A binder for this site had two kinds of chemistry to satisfy at once. The target, a polymerase beta nucleotidyltransferase domain-containing protein from Thermofilum, presented a largely helical surface where leucines and a tyrosine lay among glutamates, lysines and arginines. Greasy side chains gain from being covered, while charged ones resist losing their water unless they get a partner in return.

The target sequence was: MLDGSSKGRRPFAVSGELRERVLSQLKAALEARREVLLAVAFGSFVERSLARDVDVAVYLPGGADILEAAAYAEGLSRKLSKLVGLPVDVVVLNFAGEGLLMRAMLKGRPLVVRDLRLATGLYLLALEVRNVFVLGEPK

The starting binder, a 117-residue nanobody, was: QVQLQESGGGLVQAGGSLRLSCKASGITGEIVLFTWYRQAPGKERELVALITEEGIVMTVDSVKGRFTISRDNVQNTVYLEMNNLKPEDTAVYYCNAYLSGERRSYWGQGTQVTVSS

Computed backbone of the complex, before any changes:
Amino acid sequence: MLDGSSKGRRPFAVSGELRERVLSQLKAALEARREVLLAVAFGSFVERSLARDVDVAVYLPGGADILEAAAYAEGLSRKLSKLVGLPVDVVVLNFAGEGLLMRAMLKGRPLVVRDLRLATGLYLLALEVRNVFVLGEPK
Amino acid sequence: QVQLQESGGGLVQAGGSLRLSCKASGITGEIVLFTWYRQAPGKERELVALITEEGIVMTVDSVKGRFTISRDNVQNTVYLEMNNLKPEDTAVYYCNAYLSGERRSYWGQGTQVTVSS
Repeated sequence: MLDGSSKGRRPFAVSGELRERVLSQLKAALEARREVLLAVAFGSFVERSLARDVDVAVYLPGGADILEAAAYAEGLSRKLSKLVGLPVDVVVLNFAGEGLLMRAMLKGRPLVVRDLRLATGLYLLALEVRNVFVLGEPK
Repeated sequence: QVQLQESGGGLVQAGGSLRLSCKASGITGEIVLFTWYRQAPGKERELVALITEEGIVMTVDSVKGRFTISRDNVQNTVYLEMNNLKPEDTAVYYCNAYLSGERRSYWGQGTQVTVSS
């Protein structure tokens, strides 16, 4: 599911200038959304010099079900893609599996942090997941 | 025995600057997370800023642009550079270090920061 989102997209170079400009635009747009409690850019766009998209994880207030969250994420993806002129894939952390939680929280670049206690808790949870993963994996 | 020692607090005029330090000793693993908290009189202790072992930083909105957190992994020390200080920044500042190998955190004794008008 997650790896299929970049299918068919051409890679683009990620200079430091492009990265910072795009992250600044995303930060401003996401800060305007009071329902976004946490937003983090992650993946190749923040880690490497080549990417196919810009991954953004968001955490929303409780009460939304998984279908509502998926619809929100799709709508936000379209809006942010138009804003920055690059494919932006938004995912919702509220229902994230272990892999997504680790990738977003341990290596991601924070964009919006309205609730630092929440962010700290998610980071510590990602560390616990990594500890289990590291202990069970060969070097 | 793990111990954390804060330093750098004091009395400063509004608009002034201070640099807090917190050195961890007795460490037998990696500190994956340093956090600064503060507690003003009559208020609950609040998170101010954190920095991960990868260098990821998060700060509370009220201090963004004024406070900068950094760490020295060789000396196991976390810093909080505080600029453009305001009277509402007056508090006891505490550092916290989380060690993933022990799955627990440790607290310093705190350092007083007082900002006068």

Residues are numbered sequentially along each chain, without an antibody numbering scheme. All structures and binding changes here were computed by a model, and none was measured.

At the start, the binder's CDR1 loop rested against target Tyr123, Leu124 and Leu127. CDR2 covered a stretch that included target Pro110 and Leu116, and CDR3 reached target Glu128. Each round made one or two swaps in the parent, meaning the best design up to that point.

In round 1, the L33Q variant was set against the parent, and its predicted binding was far inferior. Binder Leu33, in CDR1, had nestled against target Tyr123 and Leu124, and with glutamine there the model could not place the nanobody reliably. A polar amide was probably a poor substitute for hydrocarbon between those side chains.

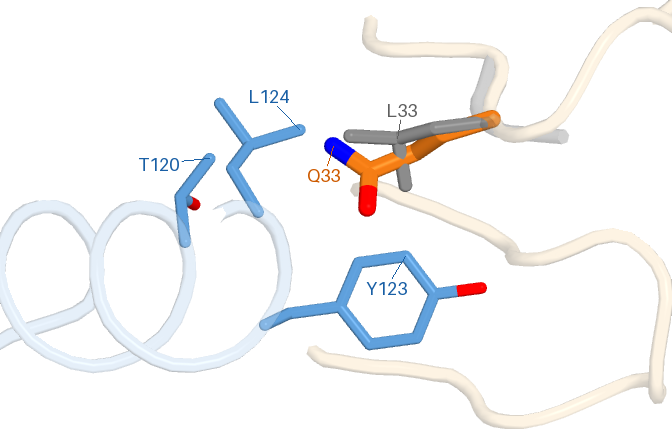
L33Q is laid onto the parent's pose near target Thr120, Tyr123 and Leu124, with the old side chain gray, the new one orange and target residues blue. Throughout, dashed lines are the polar contacts of just the one model drawn; the discussion ignores those that don't recur across predictions.

Round 2 tried T52L, which on its own appeared to strongly disfavor predicted binding. Binder Thr52, in CDR2, had leaned on target Tyr123, and the variant had no convincing docked arrangement. Leucine is greasier than threonine but also larger, and there may have been no room for it.

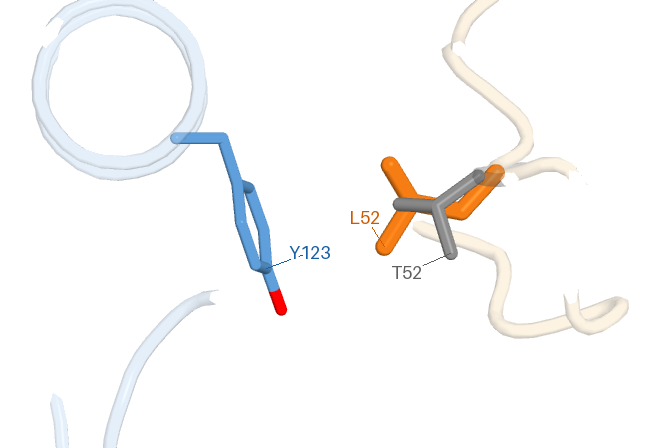
T52L is shown beside target Tyr123.

The L33V+S100A variant of round 3 performed far worse than the parent in the model. It shortened the binder side chain touching target Tyr123 and Leu124 and removed a CDR3 hydroxyl from a residue that only grazed target Asn131. The complex became uncertain, and this round alone could not separate the two swaps.

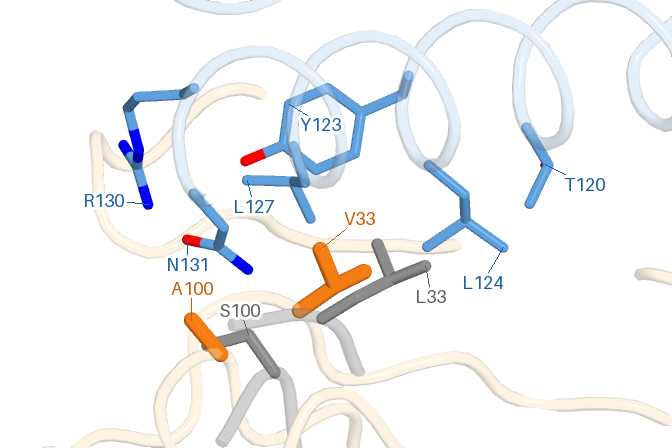
L33V+S100A is shown with target Tyr123, Leu124, Leu127 and Asn131.

With R103L in round 4, predicted affinity went down sharply. Binder Arg103, in CDR3, had formed a salt bridge with target Glu128. Leucine has no charge to offer a carboxylate, which may be why no dependable binding mode remained.

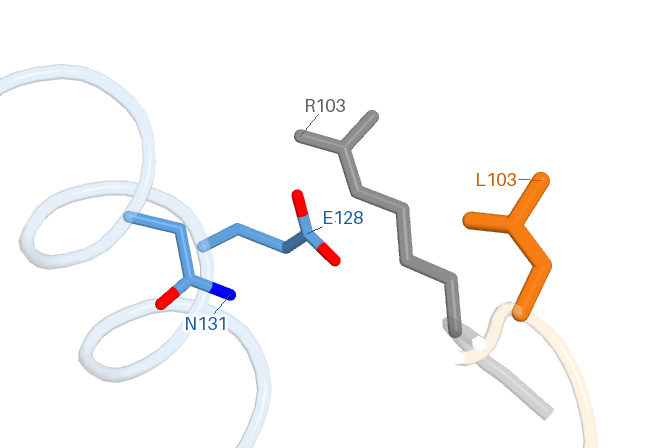
R103L is shown near target Glu128 and Asn131.

Round 5 compared E54T+Y98S with the parent and found its modelled binding much poorer. Binder Glu54, in CDR2, had merely brushed target Leu106, whereas Tyr98, in CDR3, had covered target Leu124 and Leu127 and hydrogen-bonded to Glu128. Losing the ring seemed the likelier reason the variant could not be docked convincingly, though neither swap was tested alone.

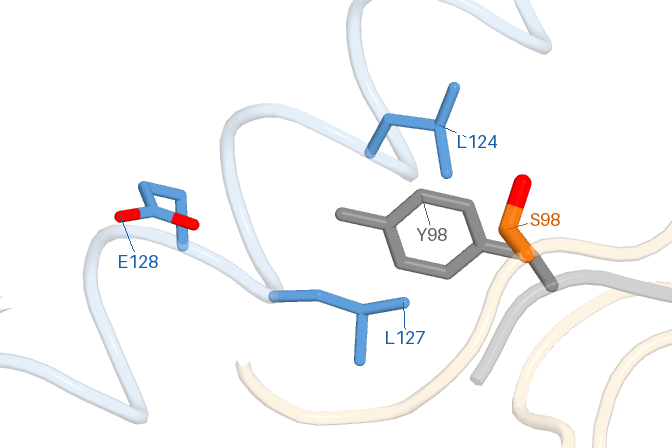
Y98S is shown with target Leu124, Leu127 and Glu128.

Taken by itself, V57T in round 6 appeared to favor predicted binding. This CDR2 residue made only glancing contact with target Pro110, both before and after. Threonine keeps valine's shape while replacing a methyl with a hydroxyl, but the contacts did not explain the gain. The variant became the new parent.

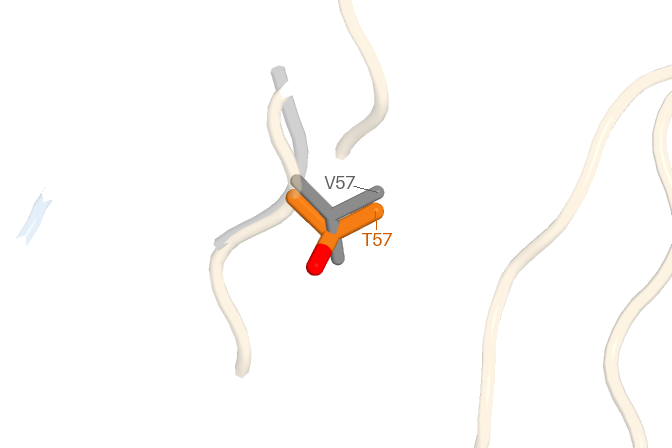
V57T is shown with no target residue close enough to draw.

In round 7, L33Y was predicted to perform far worse than the parent. The binder leucine's fit against target Tyr123 and Leu124 gave way to an unresolved complex. An aromatic ring can pair well with such neighbors, so the trouble may have been tyrosine's bulk or its hydroxyl.

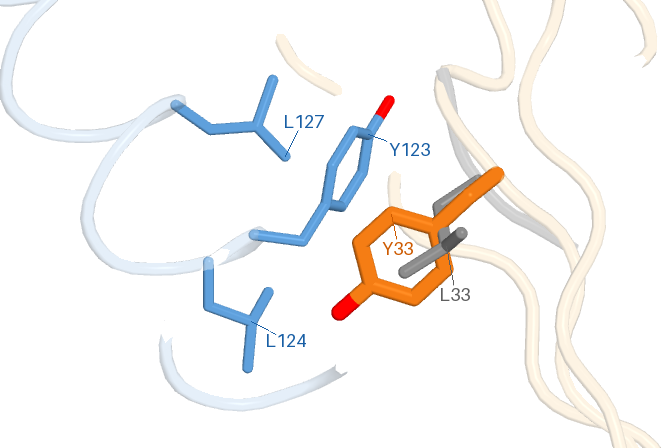
L33Y is shown beside target Tyr123, Leu124 and Leu127.

Predicted affinity for T59I+R103G, in round 8, fell steeply. Binder Thr59, in CDR2, had only skimmed target Val113 and Leu116, while glycine at 103 removed the side chain that paired with target Glu128. No trustworthy pose emerged. That echoed R103L, although the isoleucine could also have contributed.

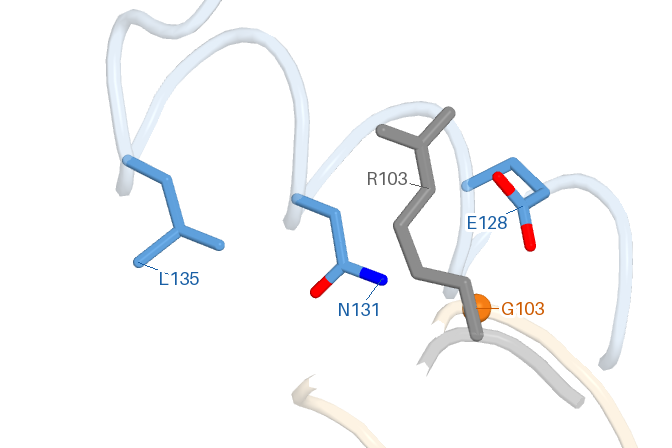
R103G is shown near target Glu128, Asn131 and Leu135.

Round 9 set T52D against the parent, and its computed binding was far weaker. Where binder Thr52 had touched target Tyr123, the model now found no settled arrangement. Aspartate is close to threonine in size, so the likely costs were a lost methyl group and a charge pressed against an aromatic ring.

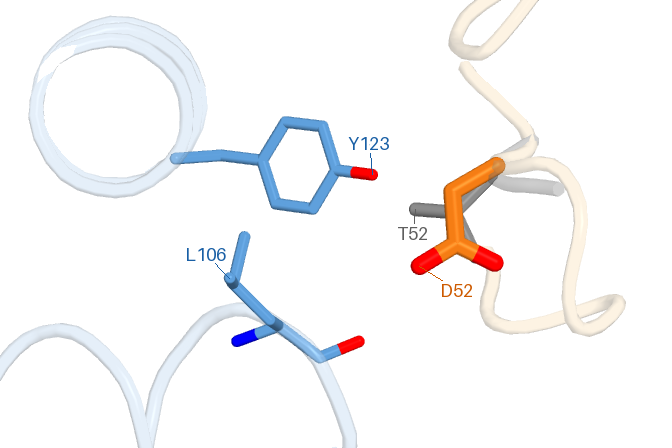
T52D is laid onto the parent's pose near target Leu106 and Tyr123.

Round 10 isolated L33V, which appeared to strongly disfavor binding in the model. Valine is hydrophobic but one carbon smaller than leucine, and it may have fallen short of target Tyr123 and Leu124. With glutamine, tyrosine and valine all leaving the pose uncertain, binder position 33 seemed to need leucine's shape as well as its greasiness.

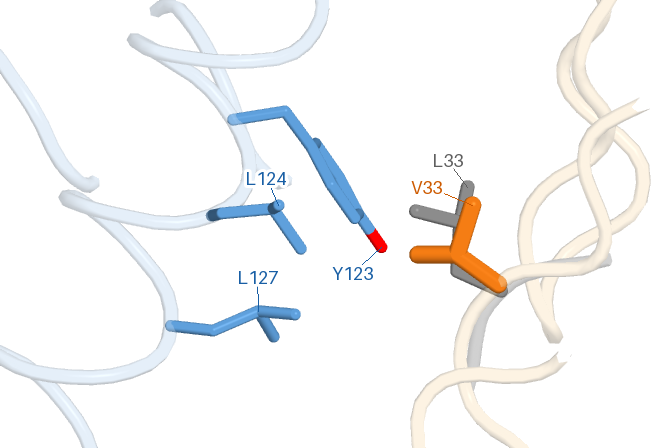
L33V is shown with target Tyr123, Leu124 and Leu127.

The T52L+R103Q variant of round 11 fared far worse than the parent in the prediction. It altered the binder's contacts with both target Tyr123 and Glu128, and it could not be placed with confidence. Glutamine can hydrogen-bond but cannot form a salt bridge. Since T52L had already been damaging alone, the cost of R103Q remained unknown.

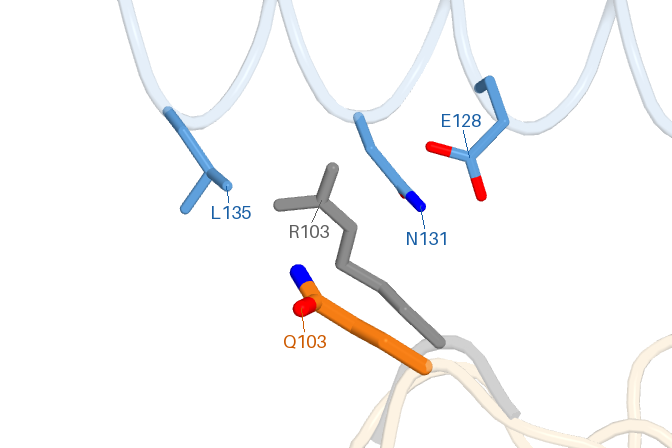
R103Q is laid onto the parent's pose near target Glu128, Asn131 and Leu135.

Round 12 brought Y98D, and predicted affinity dropped a long way. In this parent, binder Tyr98 lay across target Leu124 and Leu127, and the variant gave no credible complex. Aspartate probably left those leucines uncovered while bringing a negative charge close to target Glu128.

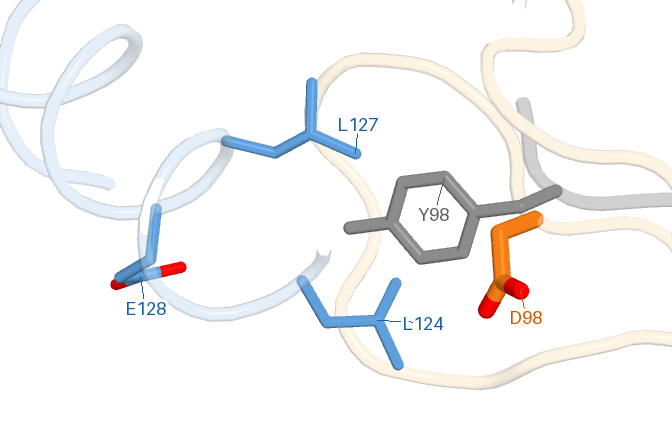
Y98D is shown beside target Leu124, Leu127 and Glu128.

When T57V+R104D was compared with the parent in round 13, its predicted binding was inferior. Binder position 57 still just brushed target Pro110, and position 104, in CDR3, had no lasting target contact in either form. Elsewhere, binder Lys64 and Arg103 lost their salt bridges to target Glu31 and Glu128 respectively, and binder Tyr98 came away from target Leu127. Undoing V57T plausibly explained some of the decline, and the charge reversal may have disturbed CDR3.

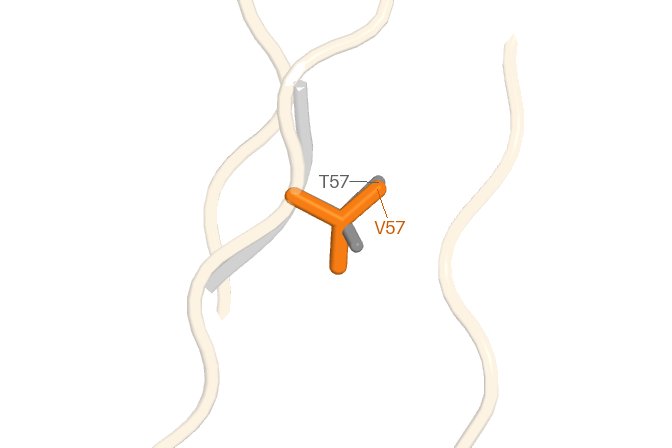
T57V is shown with no target residue within drawing range.

Taken as a pair, L33V+Y98V in round 14 appeared to weigh heavily against predicted binding. Both swaps shrank binder side chains that together had covered target Tyr123, Leu124 and Leu127, and the docking became unreliable. L33V alone had done as much, so little could be learned about valine at 98.

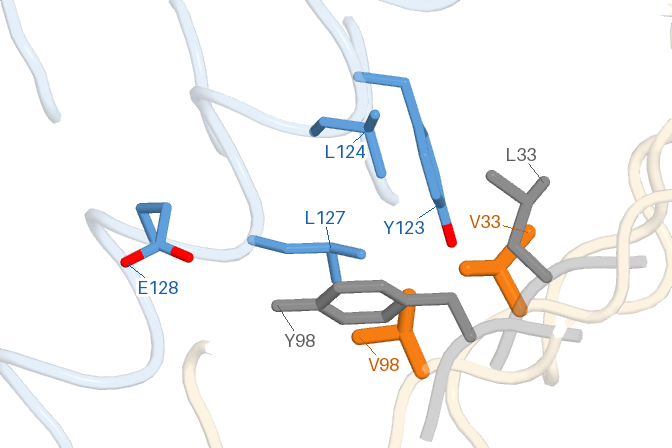
L33V+Y98V is shown with target Tyr123, Leu124, Leu127 and Glu128.

In round 15, T52N+I56T was computed to perform far worse than the parent. Binder Asn52 stayed against target Tyr123 and added a hydrogen bond to it, while Thr56 still touched target Pro110. Binder Glu54 gained a salt bridge to target Lys107, but binder Leu50 lost its contact with target Leu116. The new polar links apparently did not repay a less hydrophobic CDR2, though the blame could not be assigned to either swap.

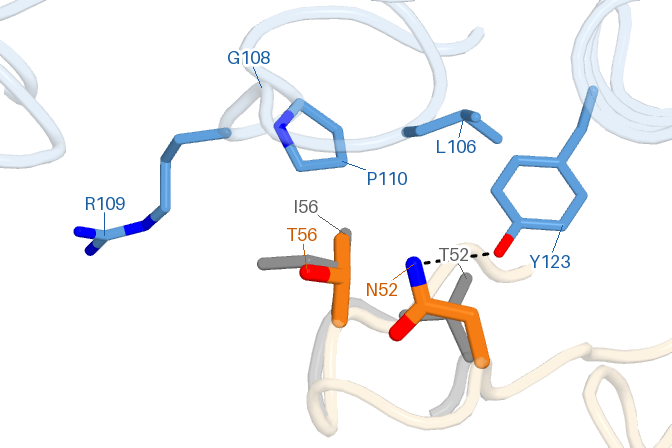
T52N+I56T is shown near target Leu106, Pro110 and Tyr123.

For E54D in round 16, predicted affinity stayed about the same. Binder Glu54 had hovered at the edge of target Leu106 and Lys107, and the shorter aspartate formed a salt bridge with that lysine. Such a pair may earn little more than it costs in lost hydration. The swap was not kept.

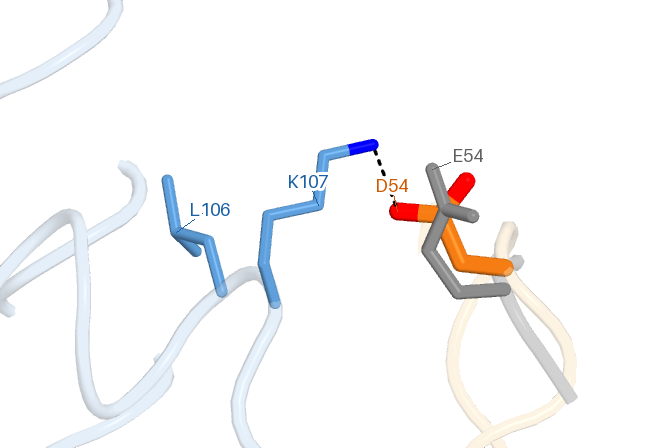
E54D is shown beside target Leu106 and Lys107.

Round 17 set G101S against the parent, and its predicted binding was superior. Neither residue at this CDR3 position held a steady contact with the target, so the interface offered no direct explanation. Serine allows fewer backbone shapes than glycine and may have steadied the loop. It joined V57T in the parent.

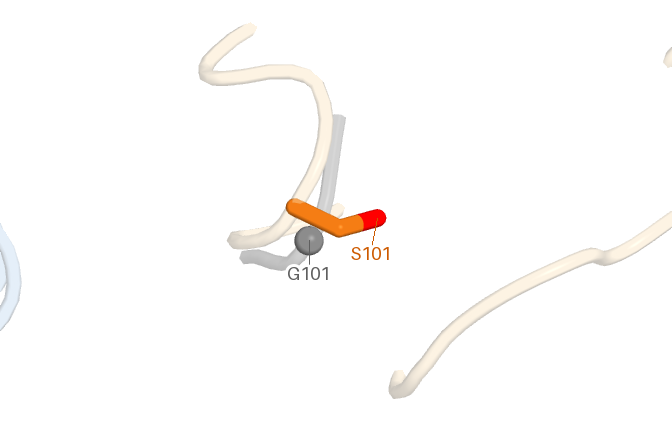
G101S is shown with no target residue near enough to draw.

In round 18, F34W+S100Y together appeared to favor predicted binding, and both swaps were kept. Binder Ser100 had scarcely reached target Asn131, but Tyr100 lay against target Leu127, Glu128 and Asn131 and hydrogen-bonded to the latter two. Binder position 34, in CDR1, made no persistent target contact before or after.

Other contacts shifted too. Binder Glu54 now rested on target Tyr123, hydrogen-bonded to it and formed a salt bridge with target Arg130. Binder Leu47, Leu50 and Tyr98 lost touch with target Arg117, Thr120 and Leu127 respectively. Tyrosine's ring and hydroxyl seemed well matched to this mixed surface, but an indirect contribution from the tryptophan could not be excluded.

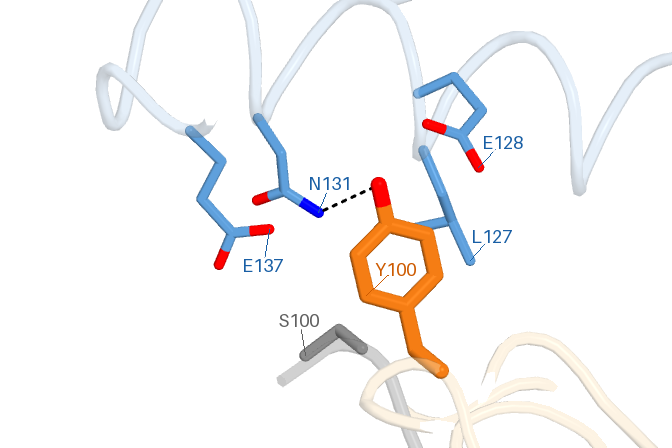
S100Y is shown with target Leu127, Glu128, Asn131 and Glu137.

The best design overall was therefore F34W+V57T+S100Y+G101S. It was predicted to bind far better than the starting nanobody, and its interface was modelled with confidence.

Its sequence was: QVQLQESGGGLVQAGGSLRLSCKASGITGEIVLWTWYRQAPGKERELVALITEEGITMTVDSVKGRFTISRDNVQNTVYLEMNNLKPEDTAVYYCNAYLYSERRSYWGQGTQVTVSS

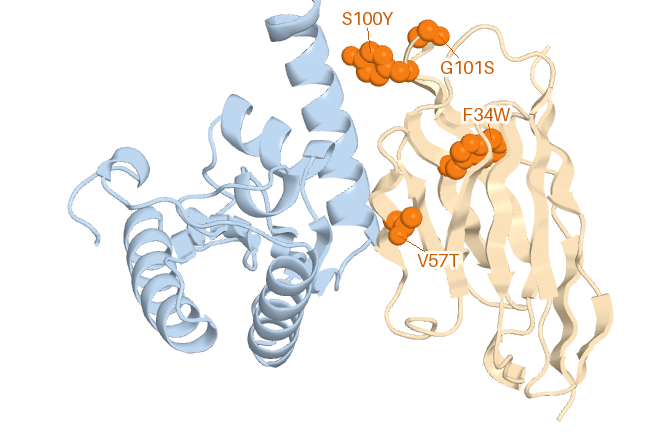
The whole final complex is shown with the target pale blue, the binder pale orange and the side chains of F34W+V57T+S100Y+G101S as orange spheres.

For this target, the predictions favored a closely fitted hydrophobic center. Target Tyr123 was best served by leucine at binder position 33 and a small, neutral threonine at 52, alongside a backbone hydrogen bond from binder Val32. Binder Tyr98 covered target Leu124. The nonpolar binder residues Leu47, Ile56 and Met58 spread over target Leu106, Pro110, Val113, Leu116 and Ala119, although none of the three was varied alone.

Around that center, the favored design offered complementary polar partners: binder Arg103 for target Glu128 and Glu137, binder Glu54 for target Arg130, and binder Lys64 for target Glu31, despite the like charge of target Lys27 nearby. The predicted gains came from binder positions that had made little or no contact, with threonine at 57, serine at 101, and tyrosine at 100 paired with tryptophan at 34. The predictions argued against resizing Leu33 or making it polar, adding bulk or negative charge at 52, trading the ring at 98 for a small acidic side chain, and removing the positive charge at 103.